Mutating a helical minibinder against Escherichia coli phosphodiesterase YfcE

The binder covers a patch of YfcE where helices bearing nonpolar and acidic side chains meet largely polar loops. It is a 67-residue minibinder that faces this surface with its first two helices.

Target sequence: MMKLMFASDIHGSLPATERVLELFAQSGAQWLVILGDVLNHGPRNALPEGYAPAKVAERLNEVAHKVIAVRGNCDSEVDQMLLHFPITAPWQQVLLEKQRLFLTHGHLFGPENLPALNQNDVLVYGHTHLPVAEQRGEIFHFNPGSVSIPKGGNPASYGMLDNDVLSVIALNDQSIIAQVAINP

Starting binder: SPPSKEEIFLFRQLAKYYRQLARAEREGESQDRVDDLRHRIEFILGLLPPEKEKRIKKEMRERGIPV

In silico complex, binder last:
Amino acid sequence: MMKLMFASDIHGSLPATERVLELFAQSGAQWLVILGDVLNHGPRNALPEGYAPAKVAERLNEVAHKVIAVRGNCDSEVDQMLLHFPITAPWQQVLLEKQRLFLTHGHLFGPENLPALNQNDVLVYGHTHLPVAEQRGEIFHFNPGSVSIPKGGNPASYGMLDNDVLSVIALNDQSIIAQVAINP
Amino acid sequence: SPPSKEEIFLFRQLAKYYRQLARAEREGESQDRVDDLRHRIEFILGLLPPEKEKRIKKEMRERGIPV
């Protein structure tokens, strides 16, 4: 059964990156899914604590062979120069046994602009920095929040797919913020 | 010594963004677009040691790039 970890909207935070990588190593997850906005903090965000884009790239490159990523609105060809895993695809699709994960950052496709999806597919996105794990009509919506710049009063967070349950998990204490079973 | 492949690539990206920024400002494009371009330039400059930044900007000015 597929076990995935999700991290989004890292924005160059070295402490958040190191915590995510520690959790990734401990989790037994097969793949680290990165939903964009990796190195650059962006014009509309304050600098995250410990902002160090080049060092973040070095740390993520240590597991580049296990990363699946999509391009966020802050990512560019310069970010790709620094990262050893592809970051330029605007979306990707992961085929599970019973449904697919449609991976996107959220600035092109998202809850307000859905791609063509089948019943029980999962829209996986970031961009808003707001945790989401729920069914909306015939599809599931999943946003792991931001590991570094959480919004809406939420803690910094990451995501997991484990035993067909999608969970958003607080980075600091591992509490569950939101979850949904995708094959109830 | 000749510039590295990395330095050549960064020069090209900076030149692209400086030209786009100058056009955006001249043509009165949105403030969001201008801010995005400035931020992309600042991100690249932050990757360069100060002496390389100075050299690259001087070369850009000599080539007529609107730094």

All structures and outcomes here are computed, so every statement about binding is a prediction rather than a measurement. Each design is made from and compared with the working design, the best so far, which is initially the starting binder.

1. Q: What do Q13Y, D32Q, H39Q and L47M do together? Binder Gln13 touches target Val78, Asp32 grazes Arg44, His39 hydrogen-bonds to the target's Asn40–Pro43 loop, and Leu47 meets Leu82. A: Predicted affinity decreases sharply. On the target, Tyr13 adds contact with Glu77, Gln32 rests against Arg44, Gln39 bonds to Asn40 and His41, and Met47 adds Val78. Binder Arg40 bonds to the target's Asp75 backbone but nears its like-charged Arg71. No single mutation can be blamed.

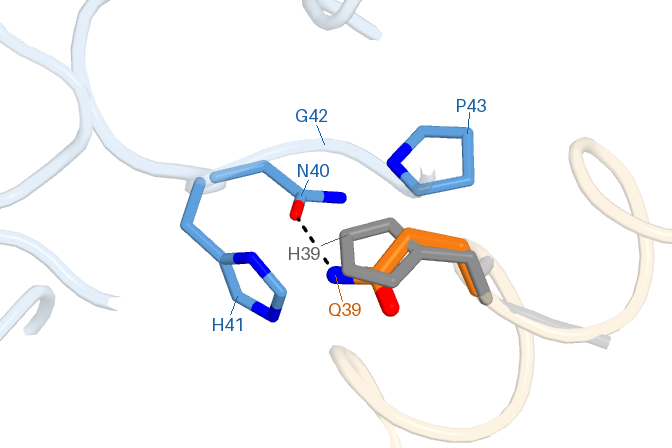
H39Q beside target Asn40, His41, Gly42 and Pro43, with the old side chain gray, the new one orange and target residues blue. Dashes in these pictures mark polar contacts in a single prediction; some don't hold up in repeat predictions, and the text doesn't count them.

2. Q: Binder Lys16, on helix 1, only brushes target Glu77. How does K16R fare? A: Predicted affinity is about the same. Arginine forms a salt bridge with Glu77, but the pairing may only repay the cost of displacing water from the charges.

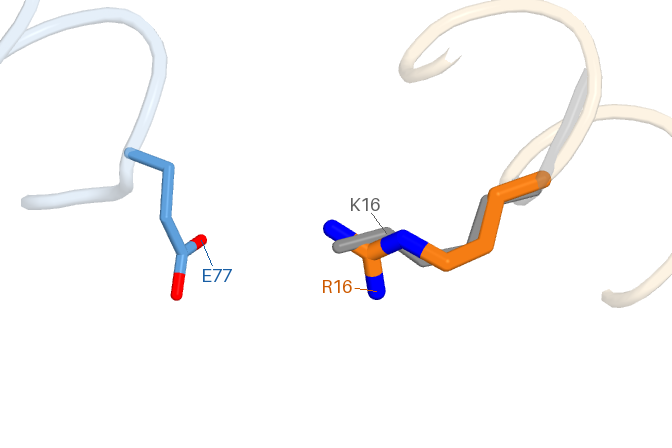
K16R with target Glu77.

3. Q: What follows from L47F, where the binder's leucine on helix 2 rests against target Leu82? A: A slight predicted loss. Phenylalanine keeps that contact and reaches target Pro53 and Ala54, though the rigid ring may fit less comfortably.

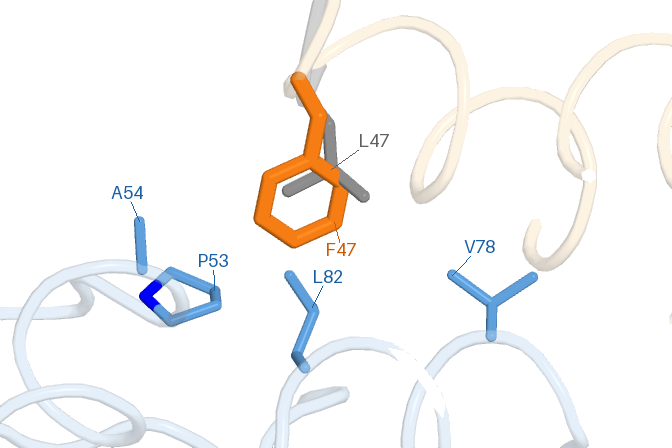
L47F with target Pro53, Ala54, Val78 and Leu82.

4. Q: Binder Arg40, on helix 2, hydrogen-bonds to the backbone of target Asn73. What does R40I do? A: The modelled interface probably deteriorates. Isoleucine touches target Cys74 but cannot make that bond. Binder Gln13 and Tyr17 gain contacts, while Phe43 and Leu47 lose target Val78 and Leu82 respectively, suggesting a shift away from the nonpolar patch.

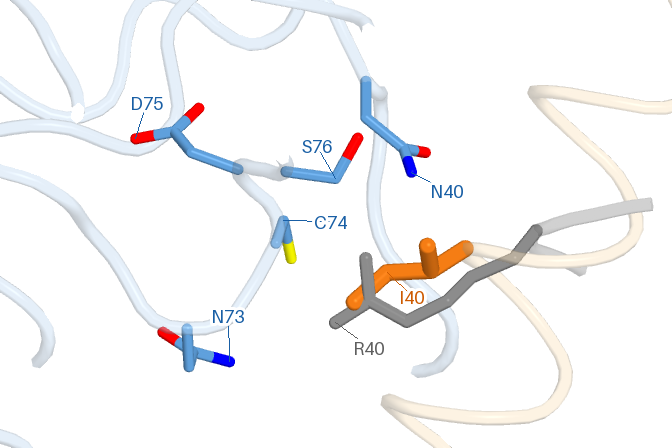
R40I with target Asn40 and Asn73 through Ser76.

5. Q: Binder His39, on helix 2, lies along the target loop, bonding to Asn40 and the Gly42 backbone. What happens with H39E? A: Predicted affinity holds roughly steady. Glutamate stays against the loop and bonds to target His41 instead, which may compensate. Binder Arg40 comes close to target Arg71.

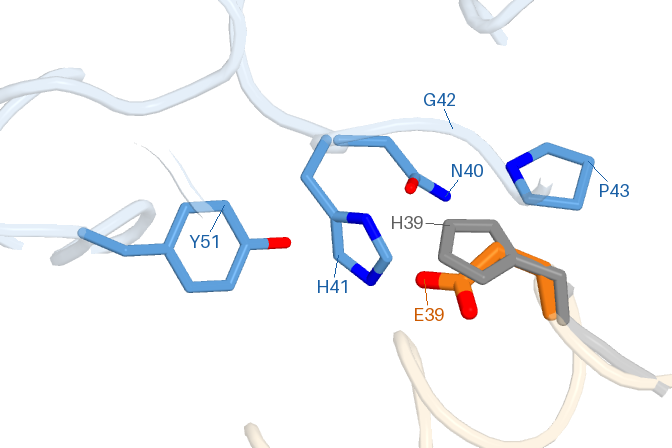
H39E with target Asn40 through Pro43 and Tyr51.

6. Q: What comes of combining E6N, F9K, L10F and I44L? Between them, the original residues cover target Glu77, Val78 and Met81. A: A large predicted loss. The binder cannot be placed reliably, so its new contacts are unknown. Putting charged lysine against a mostly nonpolar patch is a plausible cause, but that mutation is not isolated.

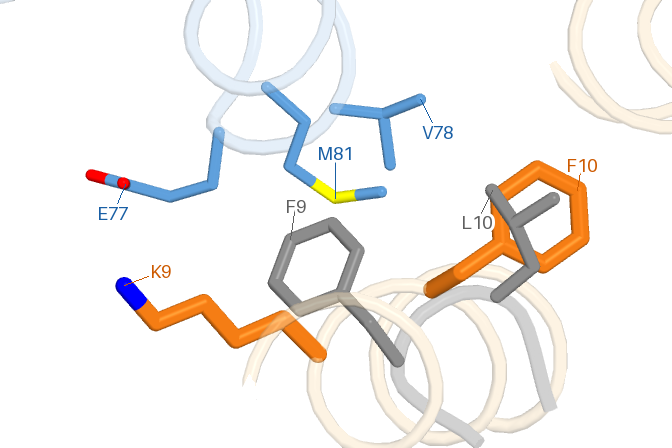
L10F and F9K with target Glu77, Val78 and Met81.

7. Q: How does H39Y compare with the histidine, which bonds to target Asn40 and Gly42? A: The modelled interface is about as good. Tyrosine preserves both hydrogen bonds and the contact along the loop, so it seems to do the same job.

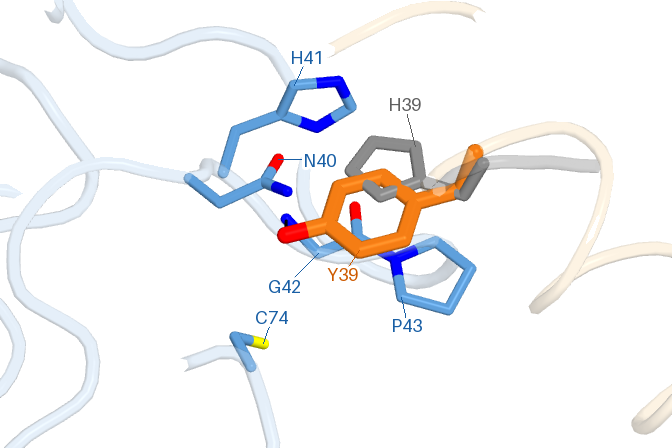
H39Y with target Asn40 through Pro43 and Cys74.

8. Q: Binder Pro3 sits in a loop with no lasting target contact. Does P3L matter? A: Predicted affinity hardly moves. Leucine also stays clear of the target, which probably explains why.

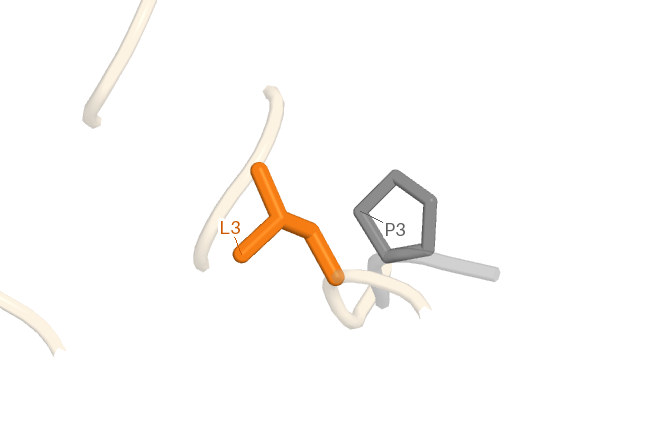
P3L, with no target residue close enough to draw.

9. Q: What do Y18R, H39N, I41V and P50Y do together? Of the original residues, only His39 steadily touches the target, along Asn40–Pro43. A: The modelled interface improves, and this becomes the working design. Binder Asn39 bonds to target Asn40 and lies against Gly42 and Pro43, while the other three stay off the interface. Binder Glu42 gains a hydrogen bond to target His41, and binder Arg40 nears target Arg71. The credit belongs to the set, since no mutation is tested alone.

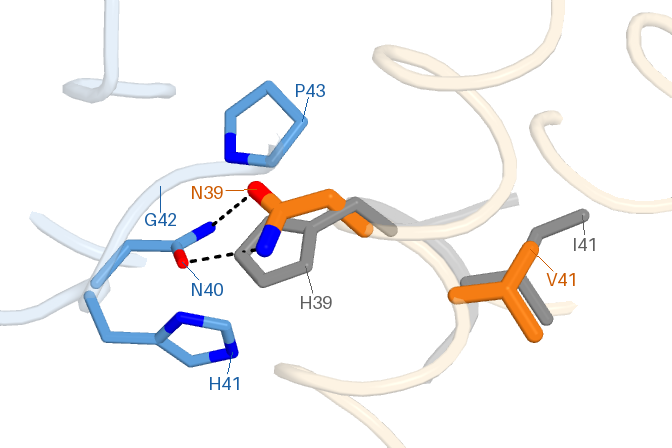
H39N and I41V with target Asn40 through Pro43.

10. Q: Binder Phe43, on helix 2, nestles among target Leu39, Asn40, Pro53, Val78 and Asp79. What does F43V bring? A: Predicted affinity decreases steeply, and no dependable binding arrangement emerges. Valine is probably too short to fill the space where the ring joins the target's loop and helices.

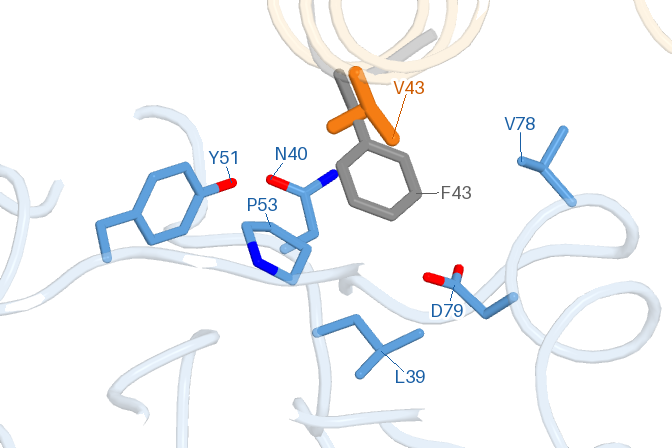
F43V with target Leu39, Asn40, Tyr51, Pro53, Val78 and Asp79.

11. Q: What is the effect of Q13E, where the glutamine on helix 1 leans on target Val78? A: There is little predicted change. Glutamate is similar in size and keeps the contact, which may be enough. Binder Asn39 adds a hydrogen bond to target His41.

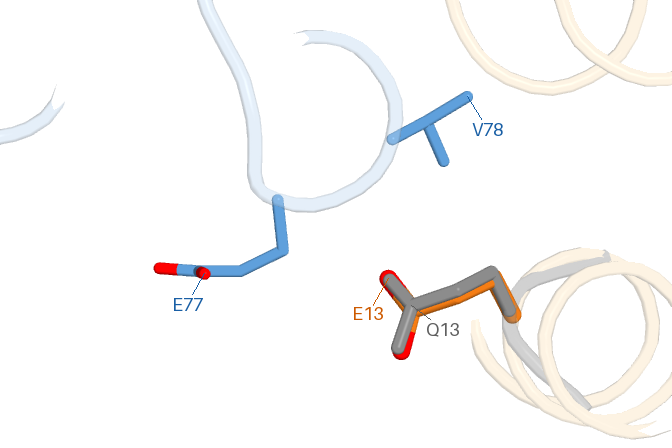
Q13E with target Glu77 and Val78.

12. Q: Binder Phe11, on helix 1, has no consistent contact with the target. How does F11M fare? A: It gives a slight predicted gain and joins the working design. Methionine makes no steady contact either, so the contacts do not explain the result.

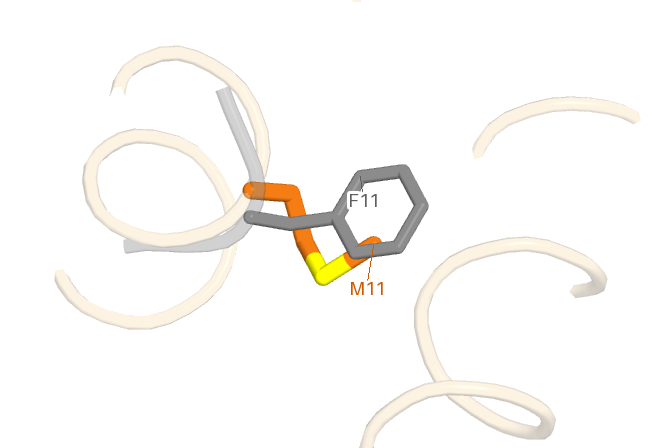
F11M, with no target residue close enough to draw.

13. Q: Binder Glu42, on helix 2, has only marginal contact with target His41. What happens with E42L? A: The modelled interface deteriorates. Leucine also just grazes His41, but it cannot form the hydrogen bond that glutamate sometimes makes there, which may account for the loss.

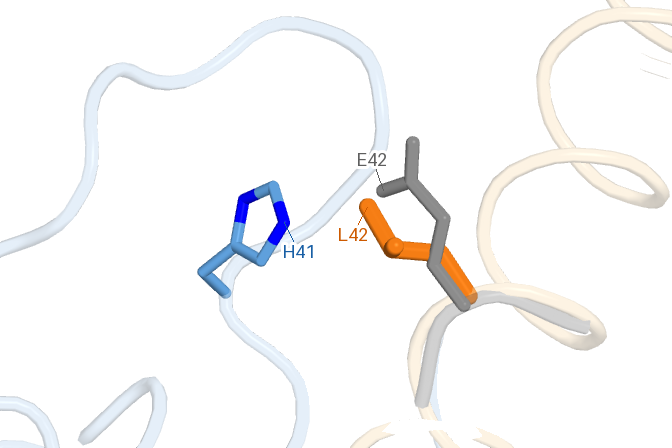
E42L with target His41.

14. Q: What about E25I, at a helix 1 position that does not steadily touch the target? A: Predicted affinity increases slightly, and the mutation is carried forward. Isoleucine remains off the interface, and binder Leu10 loses contact with target Val78. Neither observation explains the gain.

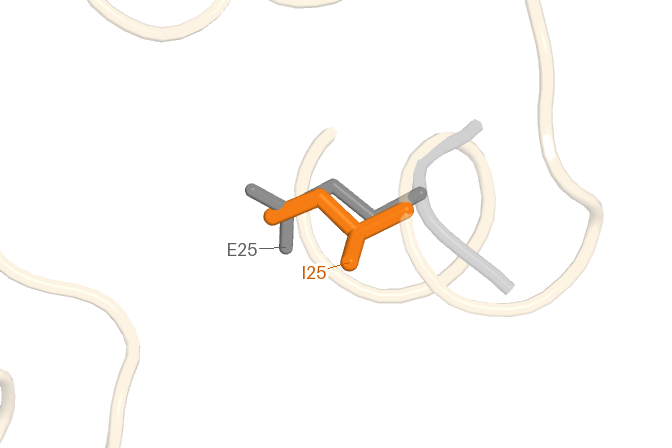
E25I, with no target residue close enough to draw.

15. Q: With Met11 and Ile25 in the binder, Gln13 still touches target Val78. What does Q13E do now? A: Predicted affinity again stays about level. Glutamate keeps the Val78 contact, while binder Arg40 trades a bond to the target's Asp75 backbone for contact with Ser76, apparently at little cost.

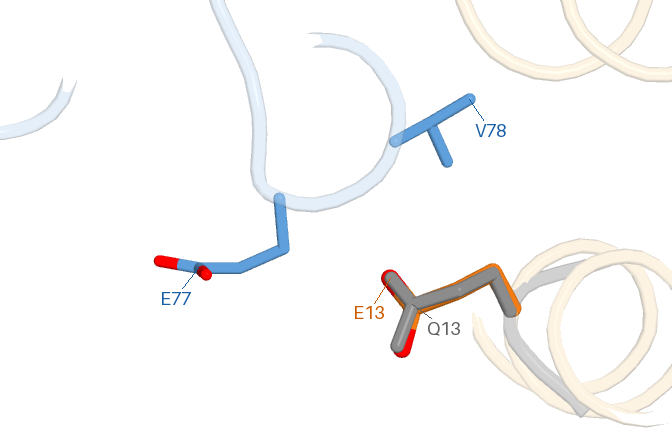
Q13E with target Glu77 and Val78.

16. Q: Binder Glu29 lies in a loop without a regular target partner. What does E29A do? A: It brings no clear predicted gain or loss. Alanine has no partner either. Binder Glu42 loses its bond to target His41, so that bond alone may not explain the E42L result.

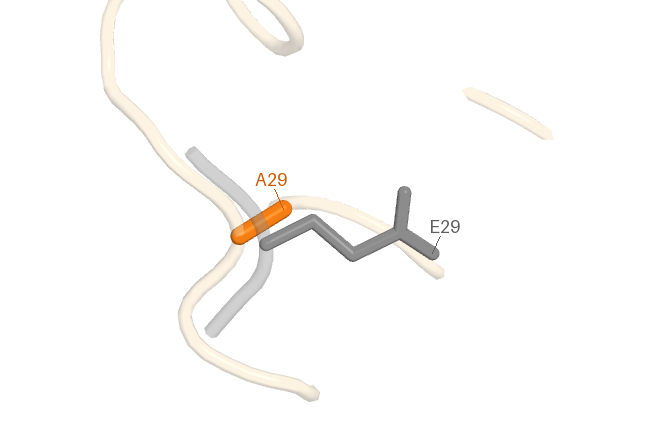
E29A, with no target residue close enough to draw.

17. Q: What if Q13F replaces the glutamine beside target Val78 with an aromatic ring? A: Predicted affinity decreases. Phenylalanine touches target Glu77 and Val78, and binder Leu10 regains Val78. However, binder Asp36 loses a salt bridge to target Arg44, and binder Arg40 loses its bonds to the target backbone at Asn73 and Asp75. The bulk may nudge helix 2 out of position.

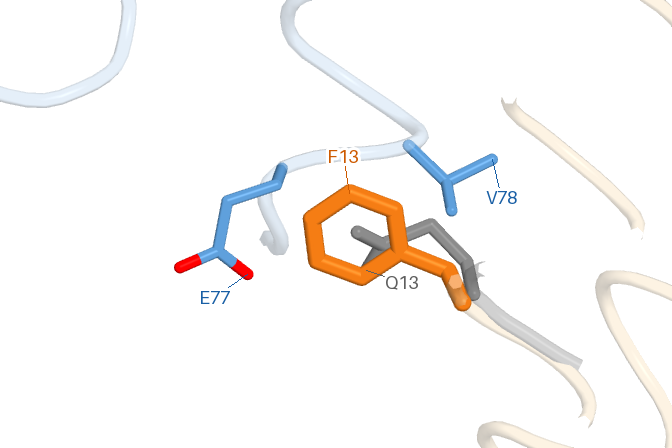
Q13F with target Glu77 and Val78.

18. Q: Binder Asn39 bonds to target Asn40 and touches Gly42 and Pro43. How does N39S compare? A: It is a predicted loss. Serine keeps the latter two contacts but seems too short to hydrogen-bond to the loop, as every other residue tried here does. The salt bridge to target Arg44 also passes from binder Asp36 to Asp35, and binder Leu10 regains target Val78.

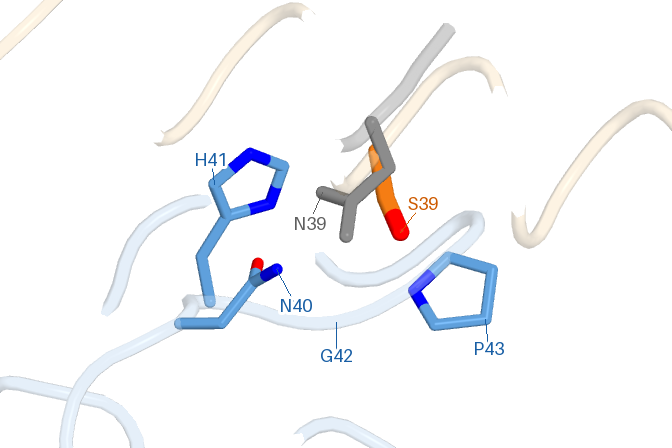
N39S with target Asn40 through Pro43.

19. Q: What does Q13R do, putting a positive charge where glutamine meets target Val78? A: The modelled interface deteriorates. Arginine keeps Val78 and forms a salt bridge with target Glu77, which binder Tyr17 now touches, and binder Asn39 bonds to target His41. Yet binder Arg40 and Glu42 lose their bonds to target Asp75 and His41 respectively. As with phenylalanine, a larger side chain may disturb contacts elsewhere.

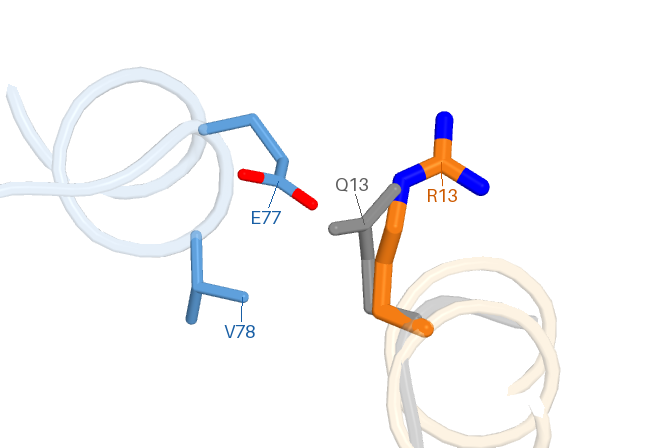
Q13R with target Glu77 and Val78.

The best overall is design 14, which carries F11M, Y18R, E25I, H39N, I41V and P50Y. It has a confidently modelled interface and shows a large predicted gain over the start.

Final binder: SPPSKEEIFLMRQLAKYRRQLARAIREGESQDRVDDLRNRVEFILGLLPYEKEKRIKKEMRERGIPV

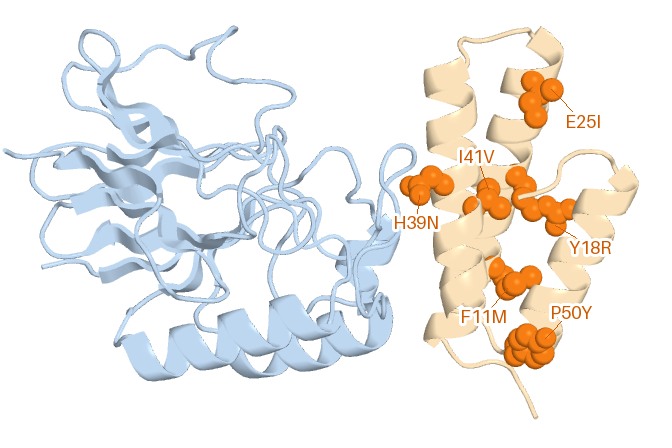
The final complex, with the target pale blue, the binder pale orange and side chains that differ from the start as orange spheres.

Against this target, the predictions favor a nonpolar center, with a large aromatic residue at binder position 43. Around it, binder Phe9, Leu10, Ile44 and Leu47, helped by Glu6, cover target Val78, Met81 and Leu82. At the polar edge, they favor a residue at binder position 39 that can hydrogen-bond to target Asn40 or His41, glutamate over leucine at 42, and probably arginine at 40 to reach the target backbone. Binder Asp32 and Asp36 pair with target Arg44 in the final model, though neither is tested alone, and positions off the interface can add small predicted gains.

The predictions argue against shrinking binder Phe43, putting serine at 39, or changing several residues over target Val78 and Met81 at once. They also disfavor bulky side chains at binder position 13 and, more mildly, a ring at 47, even though both add contacts.